Mutating a minibinder against an HrcA domain protein

The target was a bacterial heat-inducible transcription repressor HrcA C-terminal domain-containing protein: MLSDRKKFLLETIIKEYVKTATPVSSGMLVEKYKLAVSPATVRNEMMELEEEGYIHQPHTSAGRLPTGLAYESFWQDLLTIKKRKELKEAEIKILENLFKREEAAYKQTAKTIAELANGAVFWAFHKNDLYYTGLANLFVQPEFKQVNAVCDMSGIIDRLEEIIDDIFEGLKEGEQAMIGPKNPFGNFLSTVLVKYKDKGRSGLFGIIGPMRMDYGRNLALVEFIKNKFA

The starting design was a minibinder of 78 residues: MTEEQKEILETLRKFVQKVLRLVRKGRPQYEAFVELLKVVYNQFLELSGLTEEDMDFEEVVKELGVDLEDVYEEIKRN

This is the structural model for those sequences.
């Protein structure tokens, strides 16, 4: 279990890395966040986090970046913290104006959420009614610019509908995240999703992105969908 | 185009045809398919060492076996 101090430090590292995609150093954290302790103290605490598996150094003399374990811990904390301000009021207003209980409005809402999340979105409205969009947002990410990019994309396409069907049938209601190695779409990806009830039938909405996605923002986006049916 | 470039194009063509079958089933919308084609186009240029001046988007889409007008009209009828 992380102490309150190391937990705060880890959350700060996660938020900074999600925002910048740049490995985080102790000196930058102390300066930017006006921490009451020295860079040396923060560096030692970061070394402890690394030994515990929450962060790692991508190469010699680089700062640190979060692991899947870190993102899983952060996700669990997000589920217990209420009243988060993860979406701008203008973004909420756009979604509120778009959402209606009509097929065309659902598709436009999903397209807008895919843009806001910079990821792919899938929506199983009712059994046998599957929609997805935003694959281009996903496939432009750096994670898909490596040597076997086409194979990675093809693998996702081949399994996409099967995986969504399995999730739909097997998952409990509520907000959930499948992070990195636990993500069925790919071990370098994460999925934030919600399974909800609509007039006695289940619905499923999810956002697929890189493991370094903004989990707080994506949780707020899937909560928006859930709240329209609750 | 070189033989290597032709092989890259054929691999991407097979991928695009997989996605097109899903579009015809109504899973992604036409506009989402077009955005994906733009990603495939850029990947083709990068992998092949070509530039937009060598082959533009419409040329590559045609070589991938996609007629966007036909796809649009087919989806519109659904």
């Amino acid at each position: 279990m992380l102490s309150d101090r190391k937990k705060f430090l880890l959350e700060t590292i996660i938020k900074e890395y999600v925002k910048t995609a740049t490995p985080v150093s102790s000196g930058m954290l102390v300066e930017k966040y006006k921490l009451a302790v020295s860079p040396a103290t923060v560096r030692n605490e970061m070394m402890e986090l690394e030994e515990e598996g929450y962060i790692h150094q991508p190469h010699t003399s680089a700062g640190r970046l979060p692991t899947g374990l870190a993102y899983e811990s952060f996700w669990q904390d997000l589920l217990t913290i209420k009243k988060r301000k993860e979406l701008k009021e203008a973004e909420i207003k756009i979604l509120e104006n778009l959402f209606k209980r009509e097929e065309a409005a659902y598709k436009q809402t999903a397209k807008t959420i895919a843009e806001l999340a910079n990821g792919a979105v899938f929506w199983a409205f009712h059994k046998n009614d599957l929609y997805y969009t935003g694959l281009a947002n996903l496939f432009v990410q750096p994670e898909f610019k490596q040597v076997n990019a086409v194979c990675d994309m093809s693998g996702i396409i081949d399994r996409l509908e099967e995986i969504i069907d399995d999730i739909f049938e097997g998952l409990k209601e509520g907000e959930q995240a499948m992070i990195g190695p636990k993500n069925p779409f790919g071990n370098f990806l994460s999925t934030v999703l919600v399974k909800y009830k609509d007039k006695g039938r289940s619905g499923l909405f999810g956002i697929i992105g890189p493991m370094r996605m903004d989990y707080g923002r994506n949780l707020a986006l899937v909560e928006f969908i859930k709240n329209k049916f609750a | 185009m070189t033989e290597e470039q032709k092989e890259i194009l054929e691999t991407l063509r097979k991928f695009v045809q997989k996605v097109l079958r899903l579009v015809r089933k109504g899973r992604p919308q036409y506009e989402a398919f077009v955005e994906l084609l733009k990603v495939v186009y850029n990947q083709f240029l990068e992998l092949s060492g070509l530039t937009e001046e060598d082959m533009d988007f419409e040329e590559v889409v045609k070589e991938l076996g996609v007629d966007l007008e036909d796809v649009y009209e087919e989806i519109k009828r659904n």

The site on the target had a hydrophobic middle that included Ala136, Phe139, Val150, Met153 and Ile157. Beside it lay the acidic Asp158 and Glu161 and a strand carrying Tyr131 and Tyr132. The binder met this surface with two helices and the loop between them.

All structures and binding effects described here were computed, not measured. Each round mutated the baseline, meaning the best design so far, and was compared with it.

Round 1. Phe15→Leu shrank a residue in the binder's first helix that lay against the target's Met153, Ser154 and Ile157. Predicted binding was essentially unchanged, and the starting design remained the baseline. The variant could not be placed reliably on the target, so it was unclear whether leucine covered the same patch.

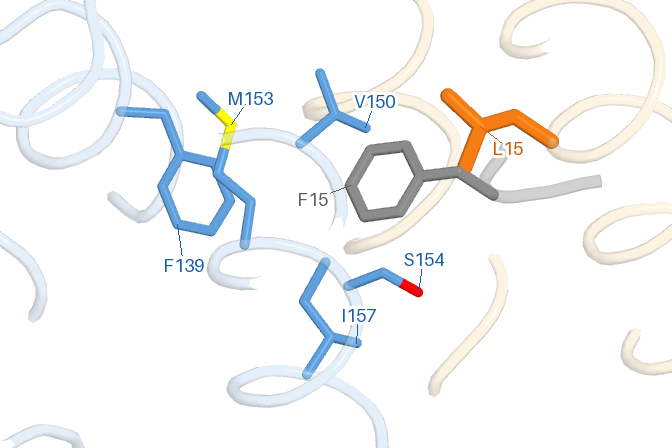
Phe15→Leu is shown with the old side chain in gray, the new one in orange and target residues, including Met153, Ser154 and Ile157, in blue. Dashes in these pictures mark polar contacts in a single prediction; the text counts only contacts that most of the models share.

Round 2. Gln29→Ser shortened a loop residue that rested on the target's Tyr131. The mutation was predicted to improve binding greatly and entered the baseline. Serine only grazed Tyr131, but the binder's Lys18 and Leu22 gained contacts with target Ile157 and Glu161, respectively, and its Gln43 formed a hydrogen bond to the backbone of target Phe139. A smaller loop residue may have let both helices settle more closely.

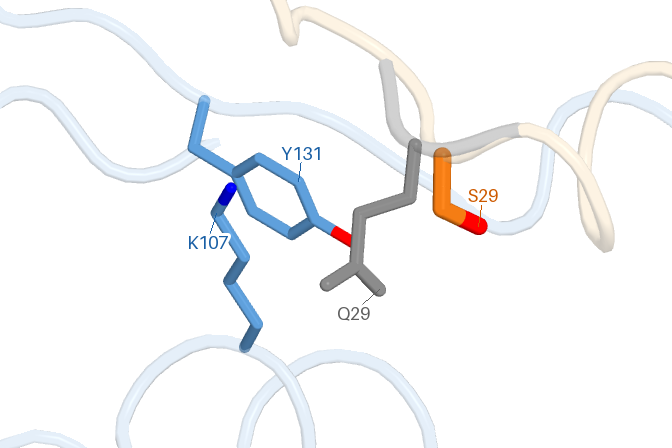
Gln29→Ser is shown beside the target's Lys107 and Tyr131.

Round 3. Val39→Glu put a charge in the second helix, where valine touched the target's Ala136, Phe139 and Val140. It was predicted to impair binding severely and was dropped. No dependable model of the complex emerged, but burying a carboxylate among nonpolar side chains would probably cost it its water without supplying a partner.

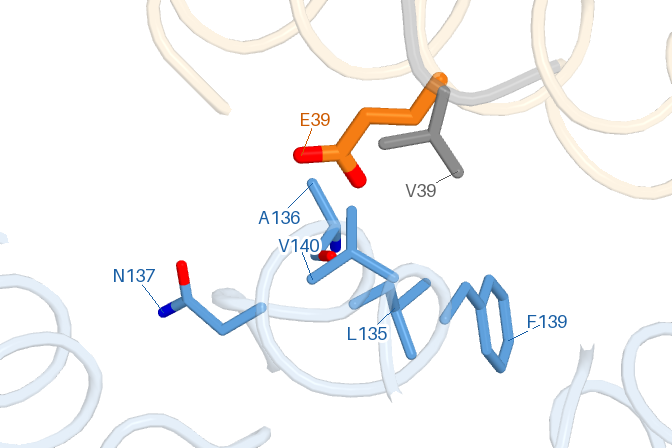
Val39→Glu is overlaid on the baseline pose near target Ala136, Phe139 and Val140.

Round 4. Leu36→Trp enlarged a second-helix residue nestled against the target's Leu135 and Phe139. This was predicted to impair binding sharply, so leucine stayed. The new contacts were uncertain, although the indole ring may simply have been too large for the space.

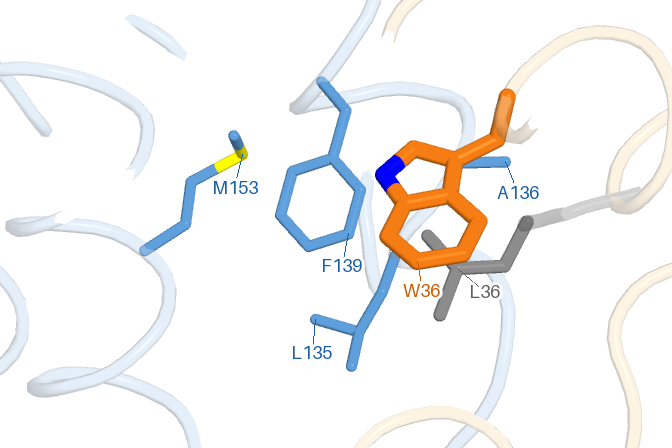
Leu36→Trp appears with target Leu135, Ala136, Phe139 and Met153.

Round 5. Val19→Tyr + Gly26→Tyr + Leu47→Thr altered both helices and the loop. Val19 sat against target Ile157, while Gly26 brushed target Lys107 and Tyr131, and Leu47 brushed target Gln146 and Val147. The set was predicted to impair binding greatly and was discarded. It gave no trustworthy pose. Crowding by the tyrosines was plausible, but no single mutation could be blamed.

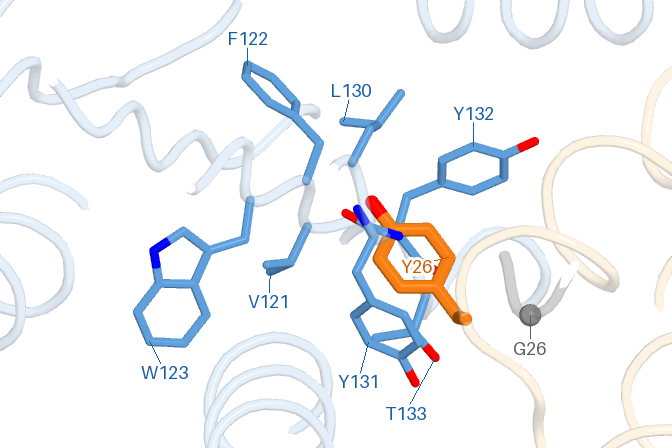
Gly26→Tyr is superimposed on the baseline pose near target Trp123, Tyr131 and Tyr132.

Round 6. Gln43→Val replaced a second-helix residue that hydrogen-bonded to the target backbone at Phe139 and Phe144 and touched Met153. Binding was predicted to be badly impaired, and the baseline stood. The variant's placement was unresolved. Valine, short and branched at its β-carbon, probably gave up the hydrogen bonds without reaching far enough to pack in their place.

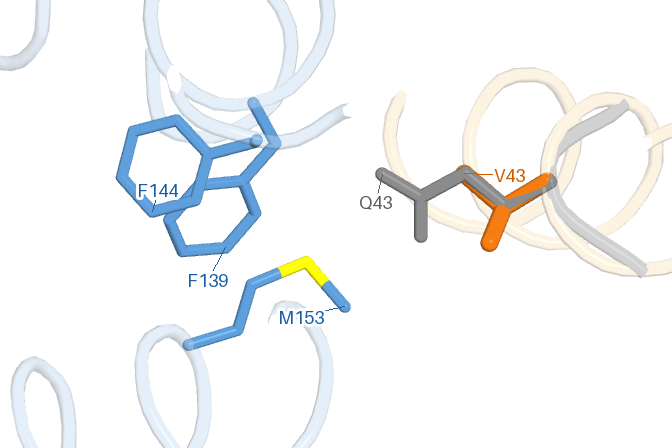
Gln43→Val is laid onto the baseline pose beside target Phe139, Phe144 and Met153.

Round 7. Phe15→Leu + Arg27→Met + Pro28→Ser combined a helix mutation with two in the loop. On the target, Phe15 touched Phe139, Met153 and Ser154, and Pro28 touched Tyr132. Binder Arg27 lay along target Leu130 and Tyr132, hydrogen-bonding to the former's backbone and forming a salt bridge with Glu161. The trio was predicted to impair binding heavily and was not kept. No reliable pose was found. Since Phe15→Leu had been neutral in the starting design, suspicion fell on the loop, particularly its lost positive charge.

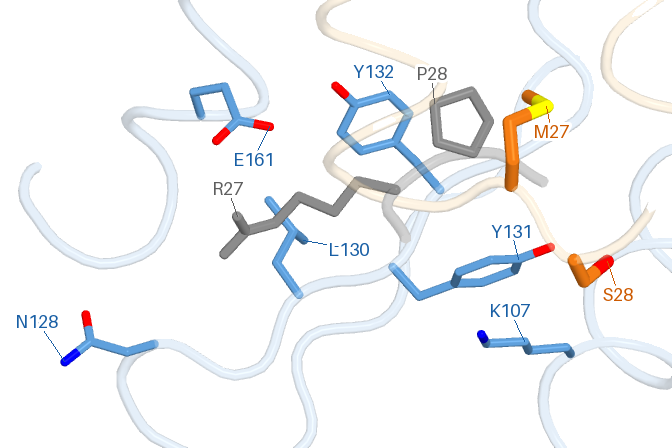
Arg27→Met + Pro28→Ser is overlaid on the baseline pose with target Leu130, Tyr132 and Glu161.

Round 8. Leu22→Met + Ser29→Glu + Glu46→Lys changed residues that, respectively, leaned on target Glu161, skimmed target Tyr131 and formed a salt bridge with target Lys145. Together they were predicted to impair binding strongly, and none was retained. The complex could not be modelled with confidence. Repulsion between the new lysine and Lys145, or renewed bulk at binder position 29, could have contributed.

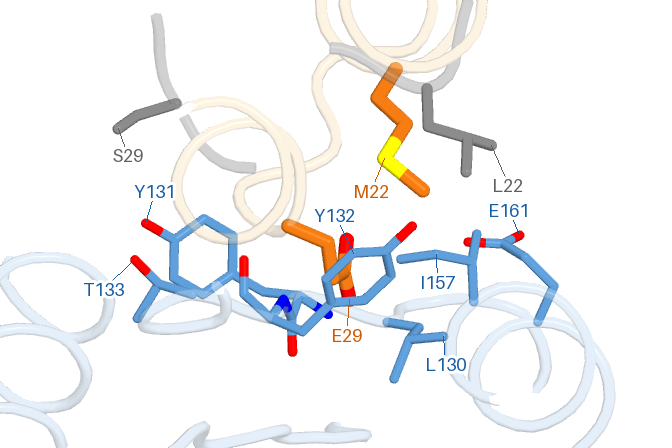
Leu22→Met + Ser29→Glu is superimposed on the baseline pose near target Tyr131, Ile157 and Glu161.

Round 9. Leu22→Tyr placed an aromatic ring late in the first helix, where leucine met the target's Glu161. It was predicted to impair binding by a wide margin and was set aside. With no firm pose to inspect, a poor fit of the larger, stiffer side chain remained a guess.

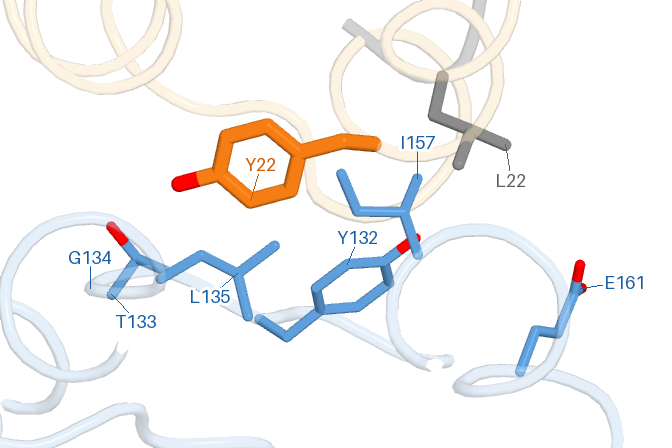
Leu22→Tyr is shown among target Tyr132, Leu135, Ile157 and Glu161.

Round 10. Leu12→Phe + Leu22→Tyr + Leu36→Pro replaced three helical leucines. On the target, the first touched Val150, the second Glu161, and the third Leu135 and Phe139. The combination was predicted to impair binding severely, leaving the baseline unchanged. Its contacts could not be established. Leu22→Tyr had already fared poorly alone, and proline, which lacks a backbone amide hydrogen, may also have distorted the second helix.

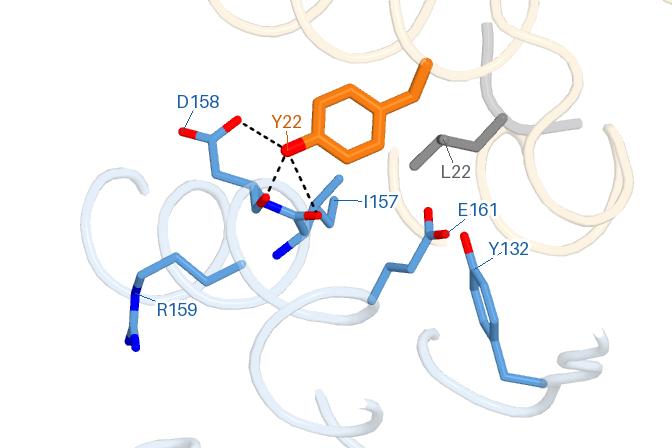
Leu22→Tyr appears beside target Tyr132, Ile157, Asp158 and Glu161.

Round 11. Gln43→Ile again removed the glutamine that bonded to the target backbone at Phe139 and Phe144 and lay against Met153. It was predicted to impair binding, though less than valine had, and was dropped. Isoleucine made only glancing contact with Met153, suggesting that this β-branched side chain also offered too little packing to repay the lost hydrogen bonds.

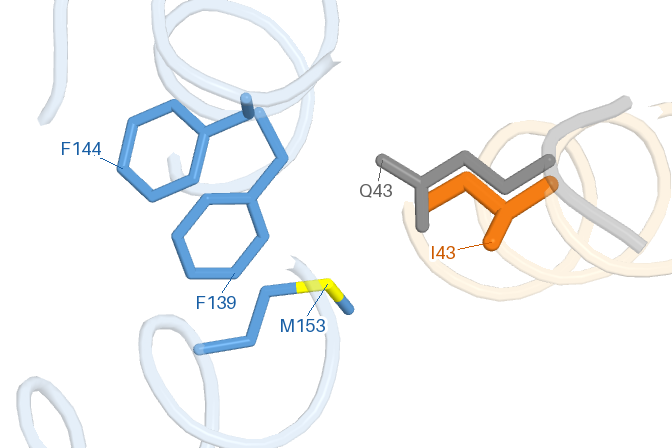
Gln43→Ile is shown with target Phe139, Phe144 and Met153.

Round 12. Thr11→Val + Phe15→Leu + Glu35→Lys involved both helices. Thr11 rested on target Val150, Phe15 met target Phe139, Met153 and Ser154, and Glu35 just reached target Ala136. Binding was predicted to be greatly impaired, so the baseline held. No convincing pose was available to explain the loss or to separate the charge reversal from the packing changes.

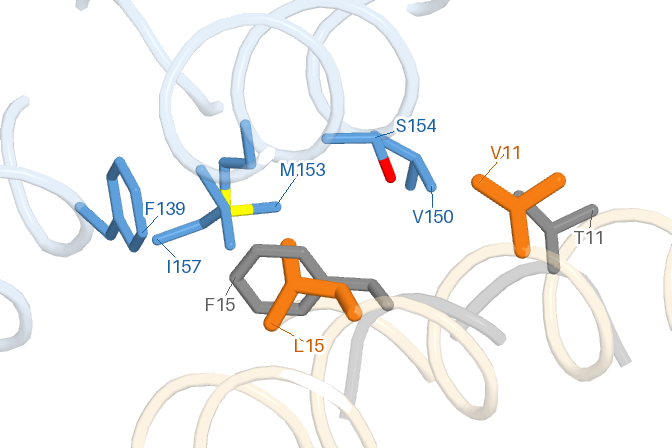
Thr11→Val + Phe15→Leu appears near target Phe139, Val150 and Met153.

Round 13. Val19→Leu + Arg27→Ser + Glu46→Trp changed a contact with target Ile157 and removed the partners of target Glu161 and Lys145. Arg27 had also held the target strand at Leu130 and Tyr132. The set was predicted to impair binding sharply and was discarded. Leu19 scarcely reached Ile157, Ser27 only skimmed the strand, and the binder's Pro28 lost Tyr132. Trp46 found target Val147 and binder Lys25 paired with Glu161, but these gains apparently could not offset the loosened loop and other losses.

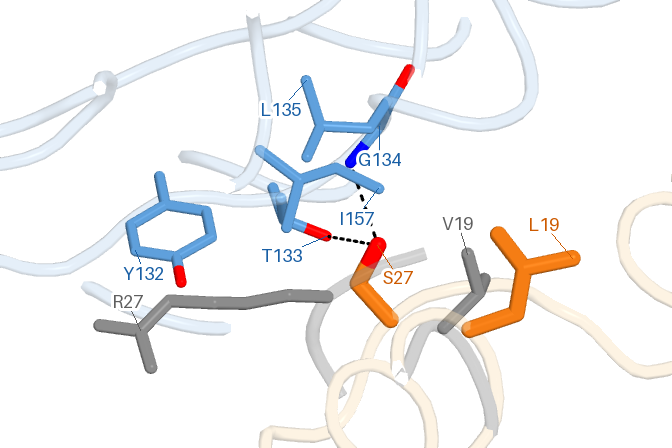
Val19→Leu + Arg27→Ser is shown near target Tyr132, Thr133 and Ile157, with the old binder laid onto the new pose.

Round 14. Pro28→Ile exchanged the loop proline that sat against the target's Tyr132. This was predicted to improve binding greatly, and it joined Ser29 in the baseline. Isoleucine kept the same partner while contacts shifted elsewhere. Binder Thr11, Phe15 and Lys18 gained target Val147, Val150 and Ser154, respectively, while the losses included the hydrogen bond from binder Gln43 to target Phe139. Freeing the loop from proline's constraint may have helped seat the first helix, though the contacts did not fully explain so large a gain.

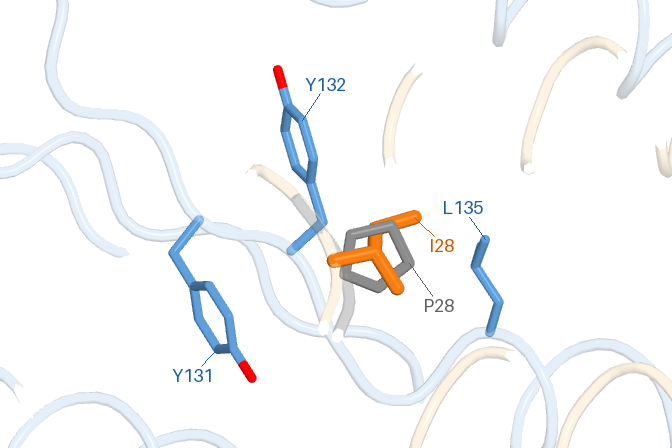
Pro28→Ile is shown beside target Tyr131, Tyr132 and Leu135.

Round 15. Leu36→Gly removed the side chain that lay on the target's Leu135 and Phe139. It was predicted to impair binding strongly and was not carried forward. Glycine made only faint contact with target Ala136. Despite some new contacts elsewhere, binder Phe15 lost target Val150 and Met153, and binder Val19 lost Leu135. A cavity and a more flexible helix probably unsettled the hydrophobic middle of the interface.

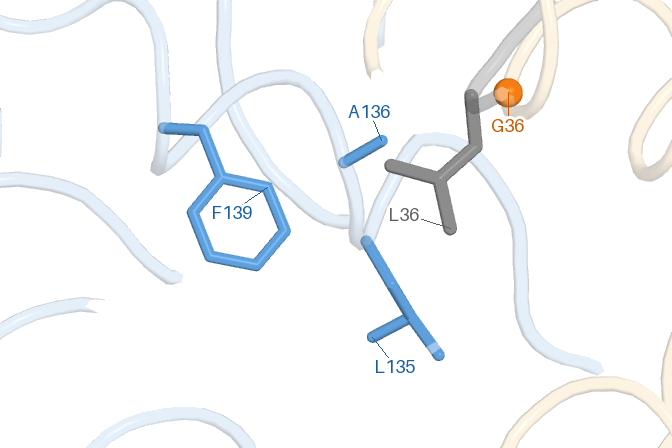
Leu36→Gly appears with target Leu135, Ala136 and Phe139.

Round 16. Glu7→Tyr + Val39→Ala + Gln43→Leu altered both helices. Glu7 had no consistent target partner, Val39 touched target Ala136, Phe139 and Val140, and Gln43 met Phe139 while bonding to the backbone of target Phe144. The combination was predicted to improve binding and became the baseline. Tyr7 now lay on target Val147, Ala39 retained Ala136, and Leu43 fitted against target Phe139 and Lys145. The binder's Glu46 and Leu47 also gained packing with target Lys145 and Gln146. Leucine, branching farther from the backbone, may have suited position 43 better than valine or isoleucine, but none of these three mutations was tested alone.

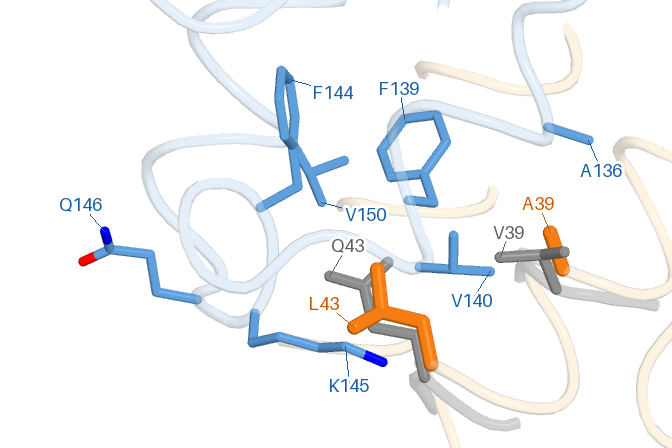
Val39→Ala + Gln43→Leu is shown with target Ala136, Phe139, Phe144 and Lys145.

The best design carried Glu7→Tyr + Pro28→Ile + Gln29→Ser + Val39→Ala + Gln43→Leu and was predicted to bind far better than the start: MTEEQKYILETLRKFVQKVLRLVRKGRISYEAFVELLKAVYNLFLELSGLTEEDMDFEEVVKELGVDLEDVYEEIKRN

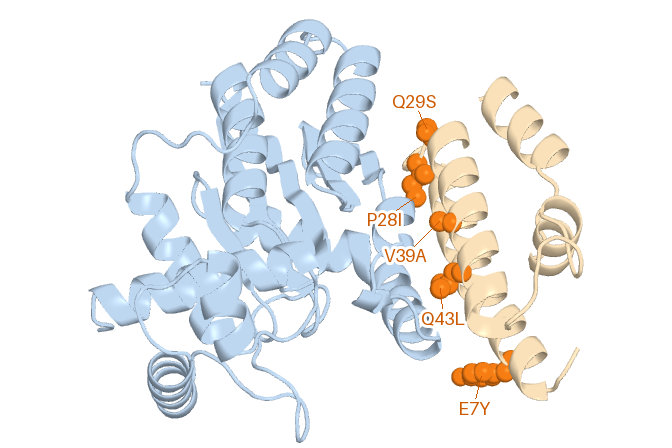
The final complex is shown with the target in pale blue, the binder in pale orange and the side chains that differ from the start as orange spheres.

Overall, the predictions favored a closely fitted hydrophobic center, with binder Leu12, Phe15, Val19, Leu22 and Leu36 covering the target surface around Leu135, Phe139, Val150 and Ile157. Leucine was preferred to both tryptophan and glycine at binder position 36, and to tyrosine at 22. Position 39 suited a small nonpolar residue. Position 43 accommodated a hydrogen-bonding glutamine or, alongside Tyr7 and Ala39, a leucine.

The largest predicted gains came in the binder's loop, from isoleucine at 28 against target Tyr132 and a small serine at 29. Around the rim, the favored design paired binder Lys18 with target Asp158, binder Lys25 and Arg27 with target Glu161, and binder Glu46 with target Lys145, although no round isolated these salt bridges. The predictions argued against a negative charge at binder position 39, β-branching at 43, excess bulk or a cavity in the center, and combinations that removed the rim's complementary charges.